# Design review: a minibinder for the strand edge of LptA

This site on LptA from Roseobacteraceae poses a mixed chemical problem. An exposed β-strand offers backbone hydrogen bonds, nonpolar side chains lie beside it, and both acidic and basic residues line the rim. A binder has to cover the nonpolar surface while replacing the water it strips from the polar groups.

All structures and outcomes here are model predictions, and experiments might show different effects on binding.

Target sequence: MIRILVLMLGLATPALAQSTGIGFGGGDFDSDAPVEVAADTLDIDQSTGRAVLTGNVVIAQGELRLSAQRVEVDYSSASGERRIERLRADGDVLIVAGADAAEGQQAVYELGTSQIVLTGDVLVTQGESTLAGERLAVNLESGAGTVSGRVRTTLQP

Starting binder, 83 residues: SRRTIKLEVDVDGLSQEEIKEEMKKKLKKHKDIRPGDIIEFELEGDNDNFDRLDLAIFALDYVFKNFGKGYLTLRHRKRKKKQ

Co-folded model of the target and the binder:
């Protein structure tokens, strides 16, 4: 009887509040590097200006590569000059930055701040180590990242 | 396997919209573009008033609409400095 209550208390969730700082991509992102874009289809919504890439999507620049099943491109408009402000990726998202890789279900890349947030069963691979969590946030210019939500670390045998 | 078609655009003094028009002109001249070709744009000149990814997506949209599925790369090469 009392042992059942102790087991229930042992499931209290300090692990759910944990976060872990990491380096991701080394902080040497080159915004002047060549750009690559590929997809199976591309649709542009003229009313919103949003572009949607679908199927085997790849967007790459330098050592940064993002792939997904679907990427939506959000534009800003200021003083009549259009620029891409955000990429929203869904489905088998893979982000590679140099020797580091991260997988998840969804990502948002804010280009103005160089921030990427990857969510949904996140797995980060750095060399022989893996880091699992629910969310990865990375700044590409600094290379600073944070993994949060049930964070677990595994070393390869 | 896939071919690479290289296209050069001089961007000196051009706005982003003018660069898009030049890219379109270069693509129109390449009647031999086929589905699956890699289109490589090289932008040359001392001009940073453009968004590389937006230009790449613009060009890829044109390729899809006129030639079918393709791949696009885009690089910018600054003009060489004088001695």
């Amino acid at each position: 009887m009392i042992r059942i209550l102790v087991l229930m208390l042992g499931l209290a969730t300090p692990a759910l509040a944990q976060s872990t700082g990491i380096g991701f991509g080394g902080g040497d992102f080159d915004s002047d590097a060549p750009v690559e874009v590929a997809a199976d289809t591309l649709d542009i919504d003229q009313s919103t200006g949003r572009a949607v890439l679908t199927g085997n999507v790849v967007i790459a620049q330098g050592e940064l590569r993002l792939s997904a099943q679907r990427v939506e491109v959000d534009y800003s408009s200021a003083s009549g000059e259009r620029r891409i402000e955000r990429l929203r990726a869904d489905g088998d998202v893979l982000i590679v930055a140099g020797a580091d890789a991260a997988e998840g279900q969804q990502a948002v890349y804010e280009l103005g701040t160089s921030q990427i947030v990857l969510t949904g069963d996140v797995l980060v691979t750095q060399g022989e180590s893996t880091l699992a969590g629910e969310r990865l946030a990375v700044n590409l210019e600094s290379g600073a990242g944070t993994v949060s939500g049930r964070v677990r670390t595994t070393l390869q045998p | 396997s896939r071919r690479t078609i290289k296209l050069e655009v001089d961007v000196d003094g051009l706005s982003q919209e003018e660069i898009k028009e030049e890219m379109k002109k270069k693509l129109k001249k390449h009647k031999d573009i086929r589905p699956g070709d890699i289109i490589e744009f090289e932008l040359e000149g001392d001009n940073d008033n453009f968004d590389r990814l937006d230009l790449a997506i613009f060009a890829l949209d044109y390729v899809f609409k006129n030639f079918g599925k393709g791949y696009l790369t885009l690089r910018h090469r600054k003009r060489k400095k004088k001695q």

Target residues are always identified as the target's or LptA's; all others belong to the binder. At the start, L72 and L74 in the binder's third strand pair with the backbone of target V37 and V35. The second helix lays L53, I57, L60 and F64 against the nonpolar surface, while R52, D54 and K69 form salt bridges with target D32, R82 and D40, respectively. Each variant is made from, and compared with, the working design, meaning the best so far.

## The entrance to the second helix

With Q16N, D51A and R52Y together, the modelled interaction gets much weaker. In the starting design, Q16 in the first helix and D51 in a loop hydrogen-bond to the backbone of target R82 and I84, and R52 pairs with target D32. The variant has no reliable placement on LptA. Losing the arginine's charge is a plausible cause, but it cannot be separated from the other substitutions.

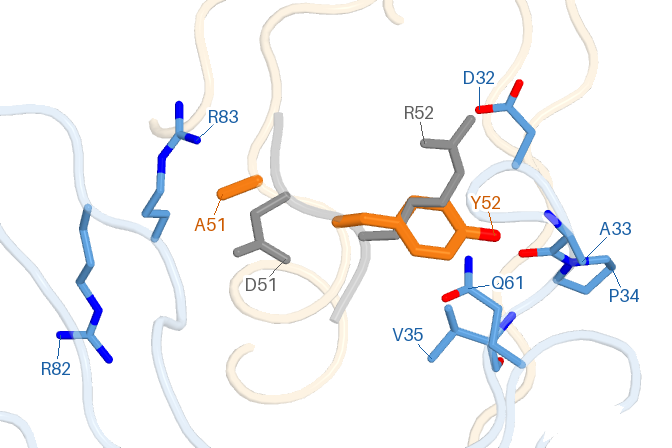
R52Y and D51A, with the variant laid onto the earlier design's pose, showing old side chains in gray, new ones in orange and target residues, including D32, V35 and R83, in blue. In every panel, a dashed line is a polar contact in that particular model; a bond that most other predictions lack is treated as absent in the text.

## The paired strand and the charged rim

Y71I, in the third strand, is predicted to improve binding and enters the working design. Tyrosine rests against target A38, whereas isoleucine touches both target A38 and E36. Side chains that branch at the β-carbon tend to favor strands, so the gain may reflect backbone preference as well as fit.

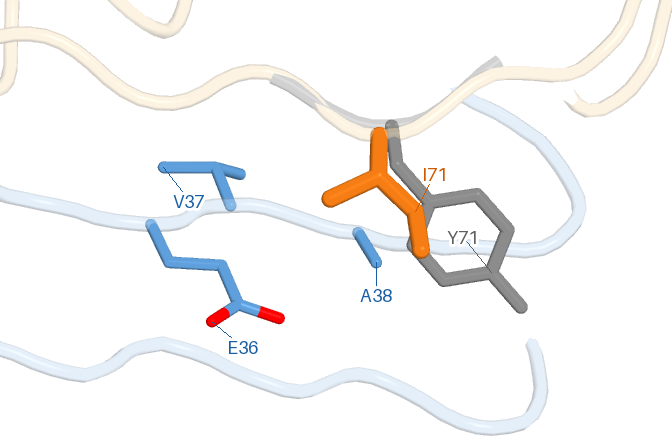
Y71I beside target E36, V37 and A38.

The pair D54E and G70A outperforms the working design in silico, and both are carried forward. Like aspartate, E54 hydrogen-bonds to target Y75, lies against target Y75 and I84, and forms a salt bridge with target R82. Loop position 70 makes no steady contact before or after. The contacts therefore do not explain the gain, though glutamate's longer reach or a stiffer loop might.

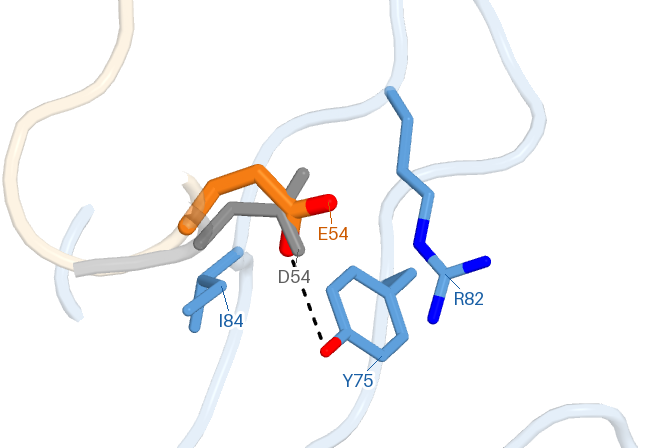
D54E among target Y75, R82 and I84.

L74F is predicted to impair binding severely. Phenylalanine keeps the strand's backbone hydrogen bond to target V35 and adds packing against that residue. Elsewhere, R52 gains a hydrogen bond to the backbone of target S31, but L53 loses contact with target I59. The larger ring may nudge the helix out of its seat, costing more than the new contacts return.

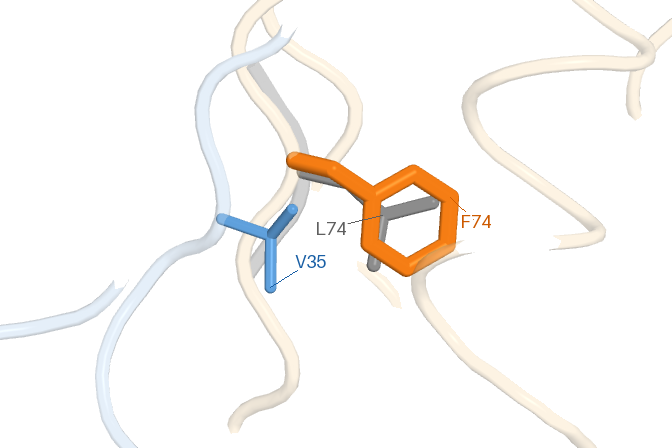
L74F next to target V35.

Combining the loop substitutions D51E and K69L makes the modelled interaction much weaker. E51 keeps the aspartate's contacts with target R83 and I84 and adds a salt bridge to target R83. L69 touches target D40 but cannot pair with its charge as lysine does. Q16 also loses its hydrogen bond to target R82, and L53 its contact with target I59. Placing a nonpolar group against a carboxylate may be part of the cost.

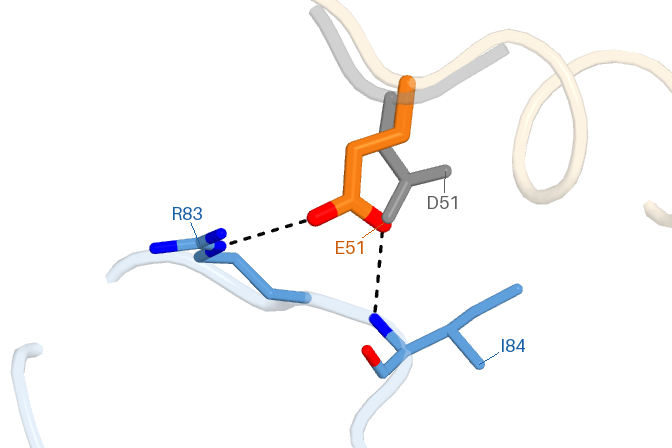
D51E beside target R83 and I84.

The variant with R52L, K69Q and L72F underperforms by a wide margin in silico. It has no dependable bound pose from which to read new contacts. The substitutions remove the positive charges facing target D32 and D40 and enlarge a strand residue that pairs with target V37; any of these could contribute.

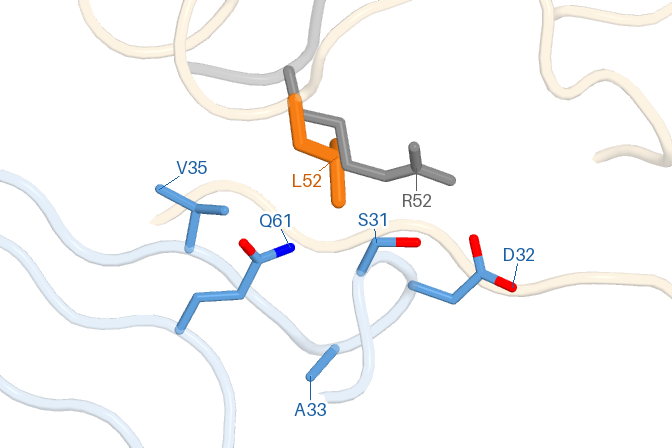
R52L near target S31, D32, V35 and Q61.

E54D with I71Y, restoring the starting residues at both positions, is predicted to impair binding greatly. D54 still contacts target Y75 and I84 but here lacks the salt bridge to target R82, and Y71 touches target A38 without reaching target E36. Since A70 remains, that alanine alone appears insufficient to sustain the earlier gains.

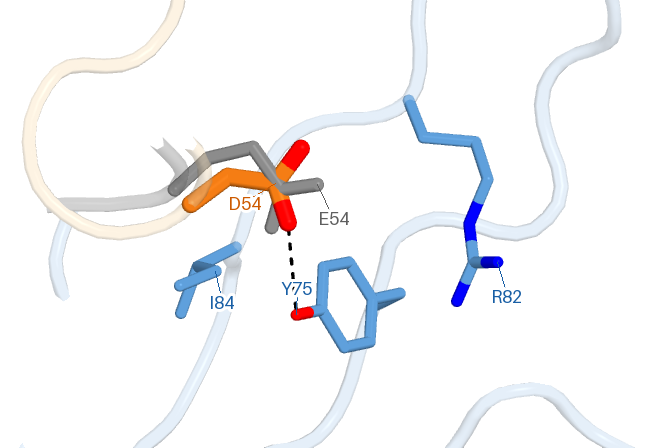
E54D with target Y75, R82 and I84.

With N49D, L72K and L74I, the modelled interaction becomes far weaker. In the loop, D49 turns a hydrogen bond with target R83 into a salt bridge. The strand, however, slips by two residues: I74 takes over the pairing with target V37, H76 pairs with target V35, R77 meets target P34, and K72 only grazes LptA. L53, L60 and F64 lose contact with target I59, V37 and A39, respectively, which suggests that the shifted strand seats the helix poorly.

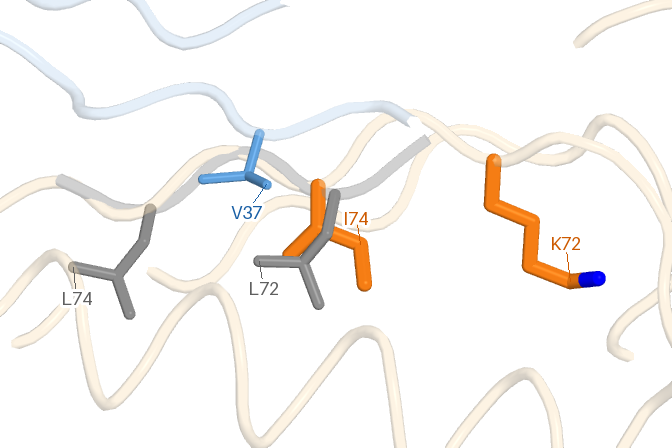
L72K and L74I near target V37, with the old binder laid onto the new pose.

Q16N, I71V and R75F together leave predicted binding about the same and are not adopted. Valine preserves the isoleucine's contacts with target E36 and A38, consistent with a β-branched residue suiting this position. F75 rests on target P34 as arginine does. The shorter N16 gives up the glutamine's hydrogen bonds to target E81 and R82, and E54 loses its bond to target Y75, so these losses seem either minor or offset.

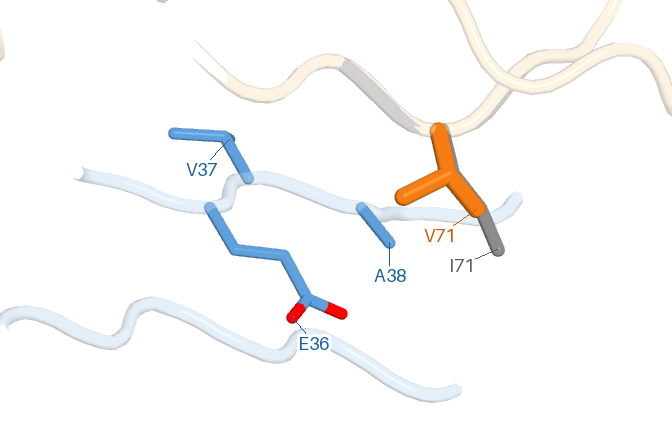
I71V beside target E36, V37 and A38.

## The helix face and its flanking loops

The combination of R52S, I57T and L74F falls far behind in silico, underperforming the working design. No reliable pose emerges. Serine cannot supply a salt bridge to target D32, and threonine puts a hydroxyl where I57 meets the nonpolar target V37 and V73. Because L74F is already damaging alone, the cost of the helix substitutions is uncertain.

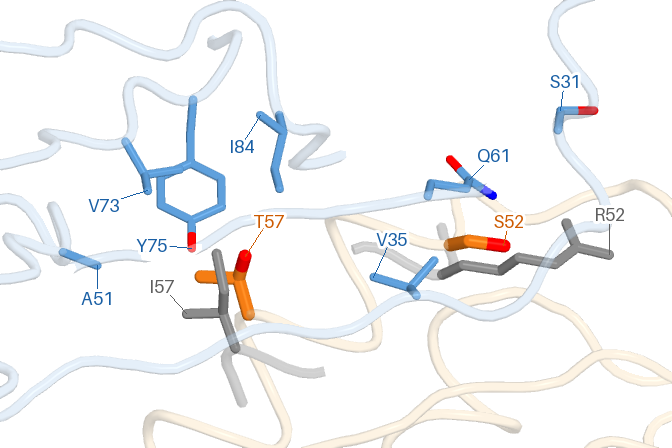
I57T and R52S, with target residues including S31, V35, V73 and Y75.

With E17K, I71T and K78R, the modelled interaction gets stronger, and all three join the working design. In the terminal loop, R78 forms a salt bridge with target D32, where lysine has no steady contact. T71 is still β-branched and still touches target E36 and A38. Position 17, in the first helix, only brushes target E81 with either charge. The new salt bridge is the most visible explanation, although no variant isolates it.

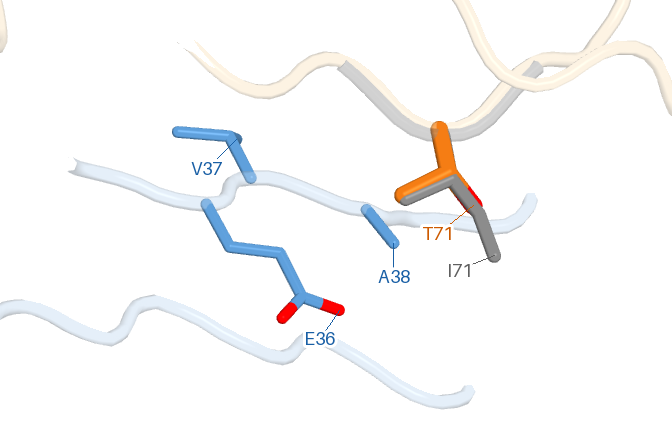
I71T alongside target E36, V37 and A38.

L53V, E54N and L72K together are predicted to impair binding sharply. The variant cannot be placed on LptA with confidence. Valine shortens a side chain that reaches target I59, I84 and L87, asparagine removes the charge facing target R82, and lysine repeats a substitution seen in the slipped strand. Their separate shares are unknown.

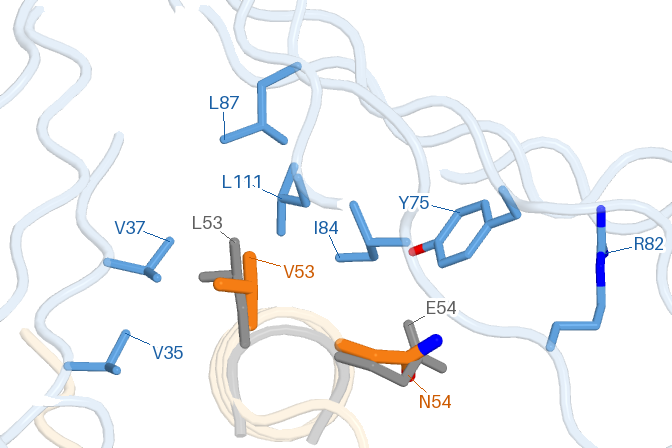
L53V and E54N among target residues including Y75, R82, I84 and L87.

S15T with F67H performs about level with the working design in silico, and neither is kept. Loop residue 15 only skims target E81 as serine or threonine, and helix residue 67 has no steady contact in either form. Both appear peripheral to the interface.

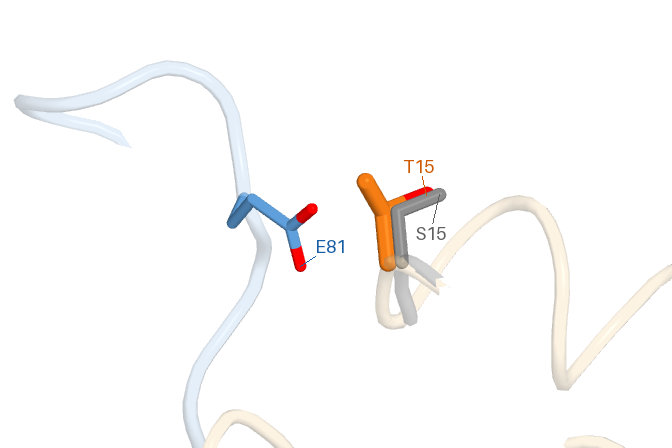
S15T near target E81.

K20L and T71I make the modelled interaction much weaker. Leucine removes a positive charge from beside target R82, which might look helpful, and makes no steady contact itself. I71 touches the same target residues as threonine. Although R52 gains packing on target V35, Q16, D51 and E54 lose their hydrogen bonds to target R82, I84 and Y75. Since isoleucine serves well in earlier designs, K20L may be disturbing the first helix and its neighbors, but a real advantage for T71 is also possible.

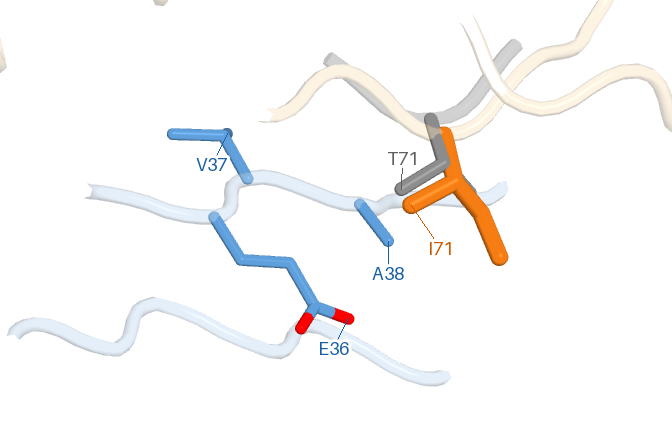
T71I beside target E36, V37 and A38.

F64Y, in the second helix, is predicted to impair binding. Tyrosine adds a hydrogen bond to the backbone of target A39 and stays against target T41 and L42, but loses the phenylalanine's contact with target D40. D51 also gains packing on target I84. The new hydrogen bond may not repay the cost of taking the hydroxyl out of water.

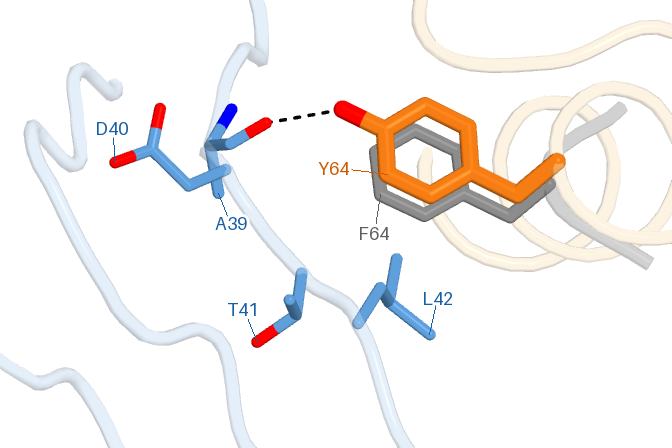
F64Y next to target A39, D40, T41 and L42.

The variant carrying R52P, E54V and K69P underperforms heavily in silico. These positions lose their salt bridges to target D32, R82 and D40. V54 still lies against target Y75 and I84 and also meets target R83, but its side chain cannot hydrogen-bond. The prolines scarcely touch LptA, and T73 loses contact with target E36. Lost charge pairing and proline's backbone constraints probably both matter.

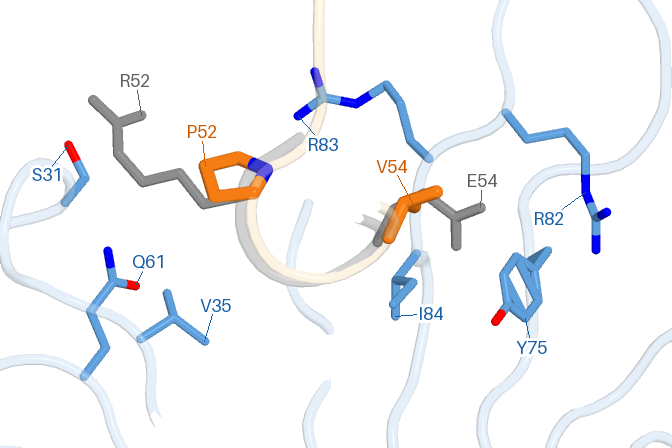
E54V and R52P, with target residues including V35, Y75, R82 and I84.

R52E with A56N is predicted to impair binding greatly. Where arginine pairs with target D32, glutamate brings a like charge and makes no steady contact. N56 presses against target V37 and hydrogen-bonds to its backbone, whereas alanine is hardly in contact. L53 loses target I59, E54 loses its salt bridge to target R82, and K20 is no longer near that arginine. Charge repulsion, crowding at position 56, or both may displace the helix.

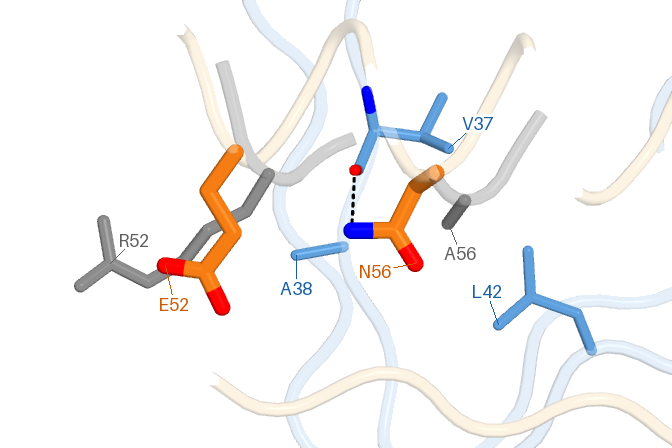
R52E and A56N with target V37, A38 and L42, the old binder laid onto the new pose.

## The interface as a whole

The best design overall carries E17K, D54E, G70A, Y71T and K78R relative to the start. It far outperforms the starting design in silico, and its interface is predicted with confidence.

Final sequence: SRRTIKLEVDVDGLSQKEIKEEMKKKLKKHKDIRPGDIIEFELEGDNDNFDRLELAIFALDYVFKNFGKATLTLRHRRRKKKQ

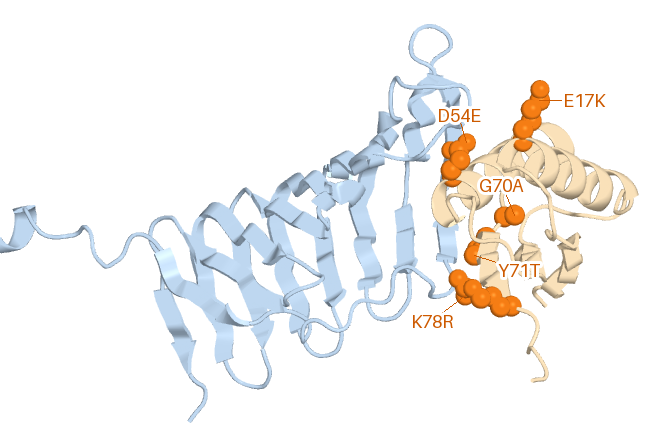
The whole final complex, with the target in pale blue, the binder in pale orange and side chains that differ from the start as orange spheres.

The predictions favor a strand paired with LptA's edge and a helix seated on the nonpolar surface beside it. On the strand, that means leucines at 72 and 74, pairing with target V37 and V35, and a compact β-branched residue at 71 over target E36 and A38. On the helix, it means nonpolar side chains: L53 against target I59, I84 and L87, I57 and L60 around target V37, and F64 against target T41 and L42.

Around the rim, the predictions favor complementary charges: R52 and R78 toward target D32, K69 toward target D40, and E54 toward target R82, with its hydrogen bond to target Y75. Every variant replacing R52 or K69 fares far worse, though each also carries other substitutions. K20 is worth retaining on similarly indirect evidence, despite its like-charged neighbor.

The clearest things to avoid are phenylalanine at 74 and tyrosine at 64, each predicted to impair binding on its own. Several poor variants gain a local contact while L53 loses target I59, so an added hydrogen bond or salt bridge should be judged by whether the strand register and helix packing survive it.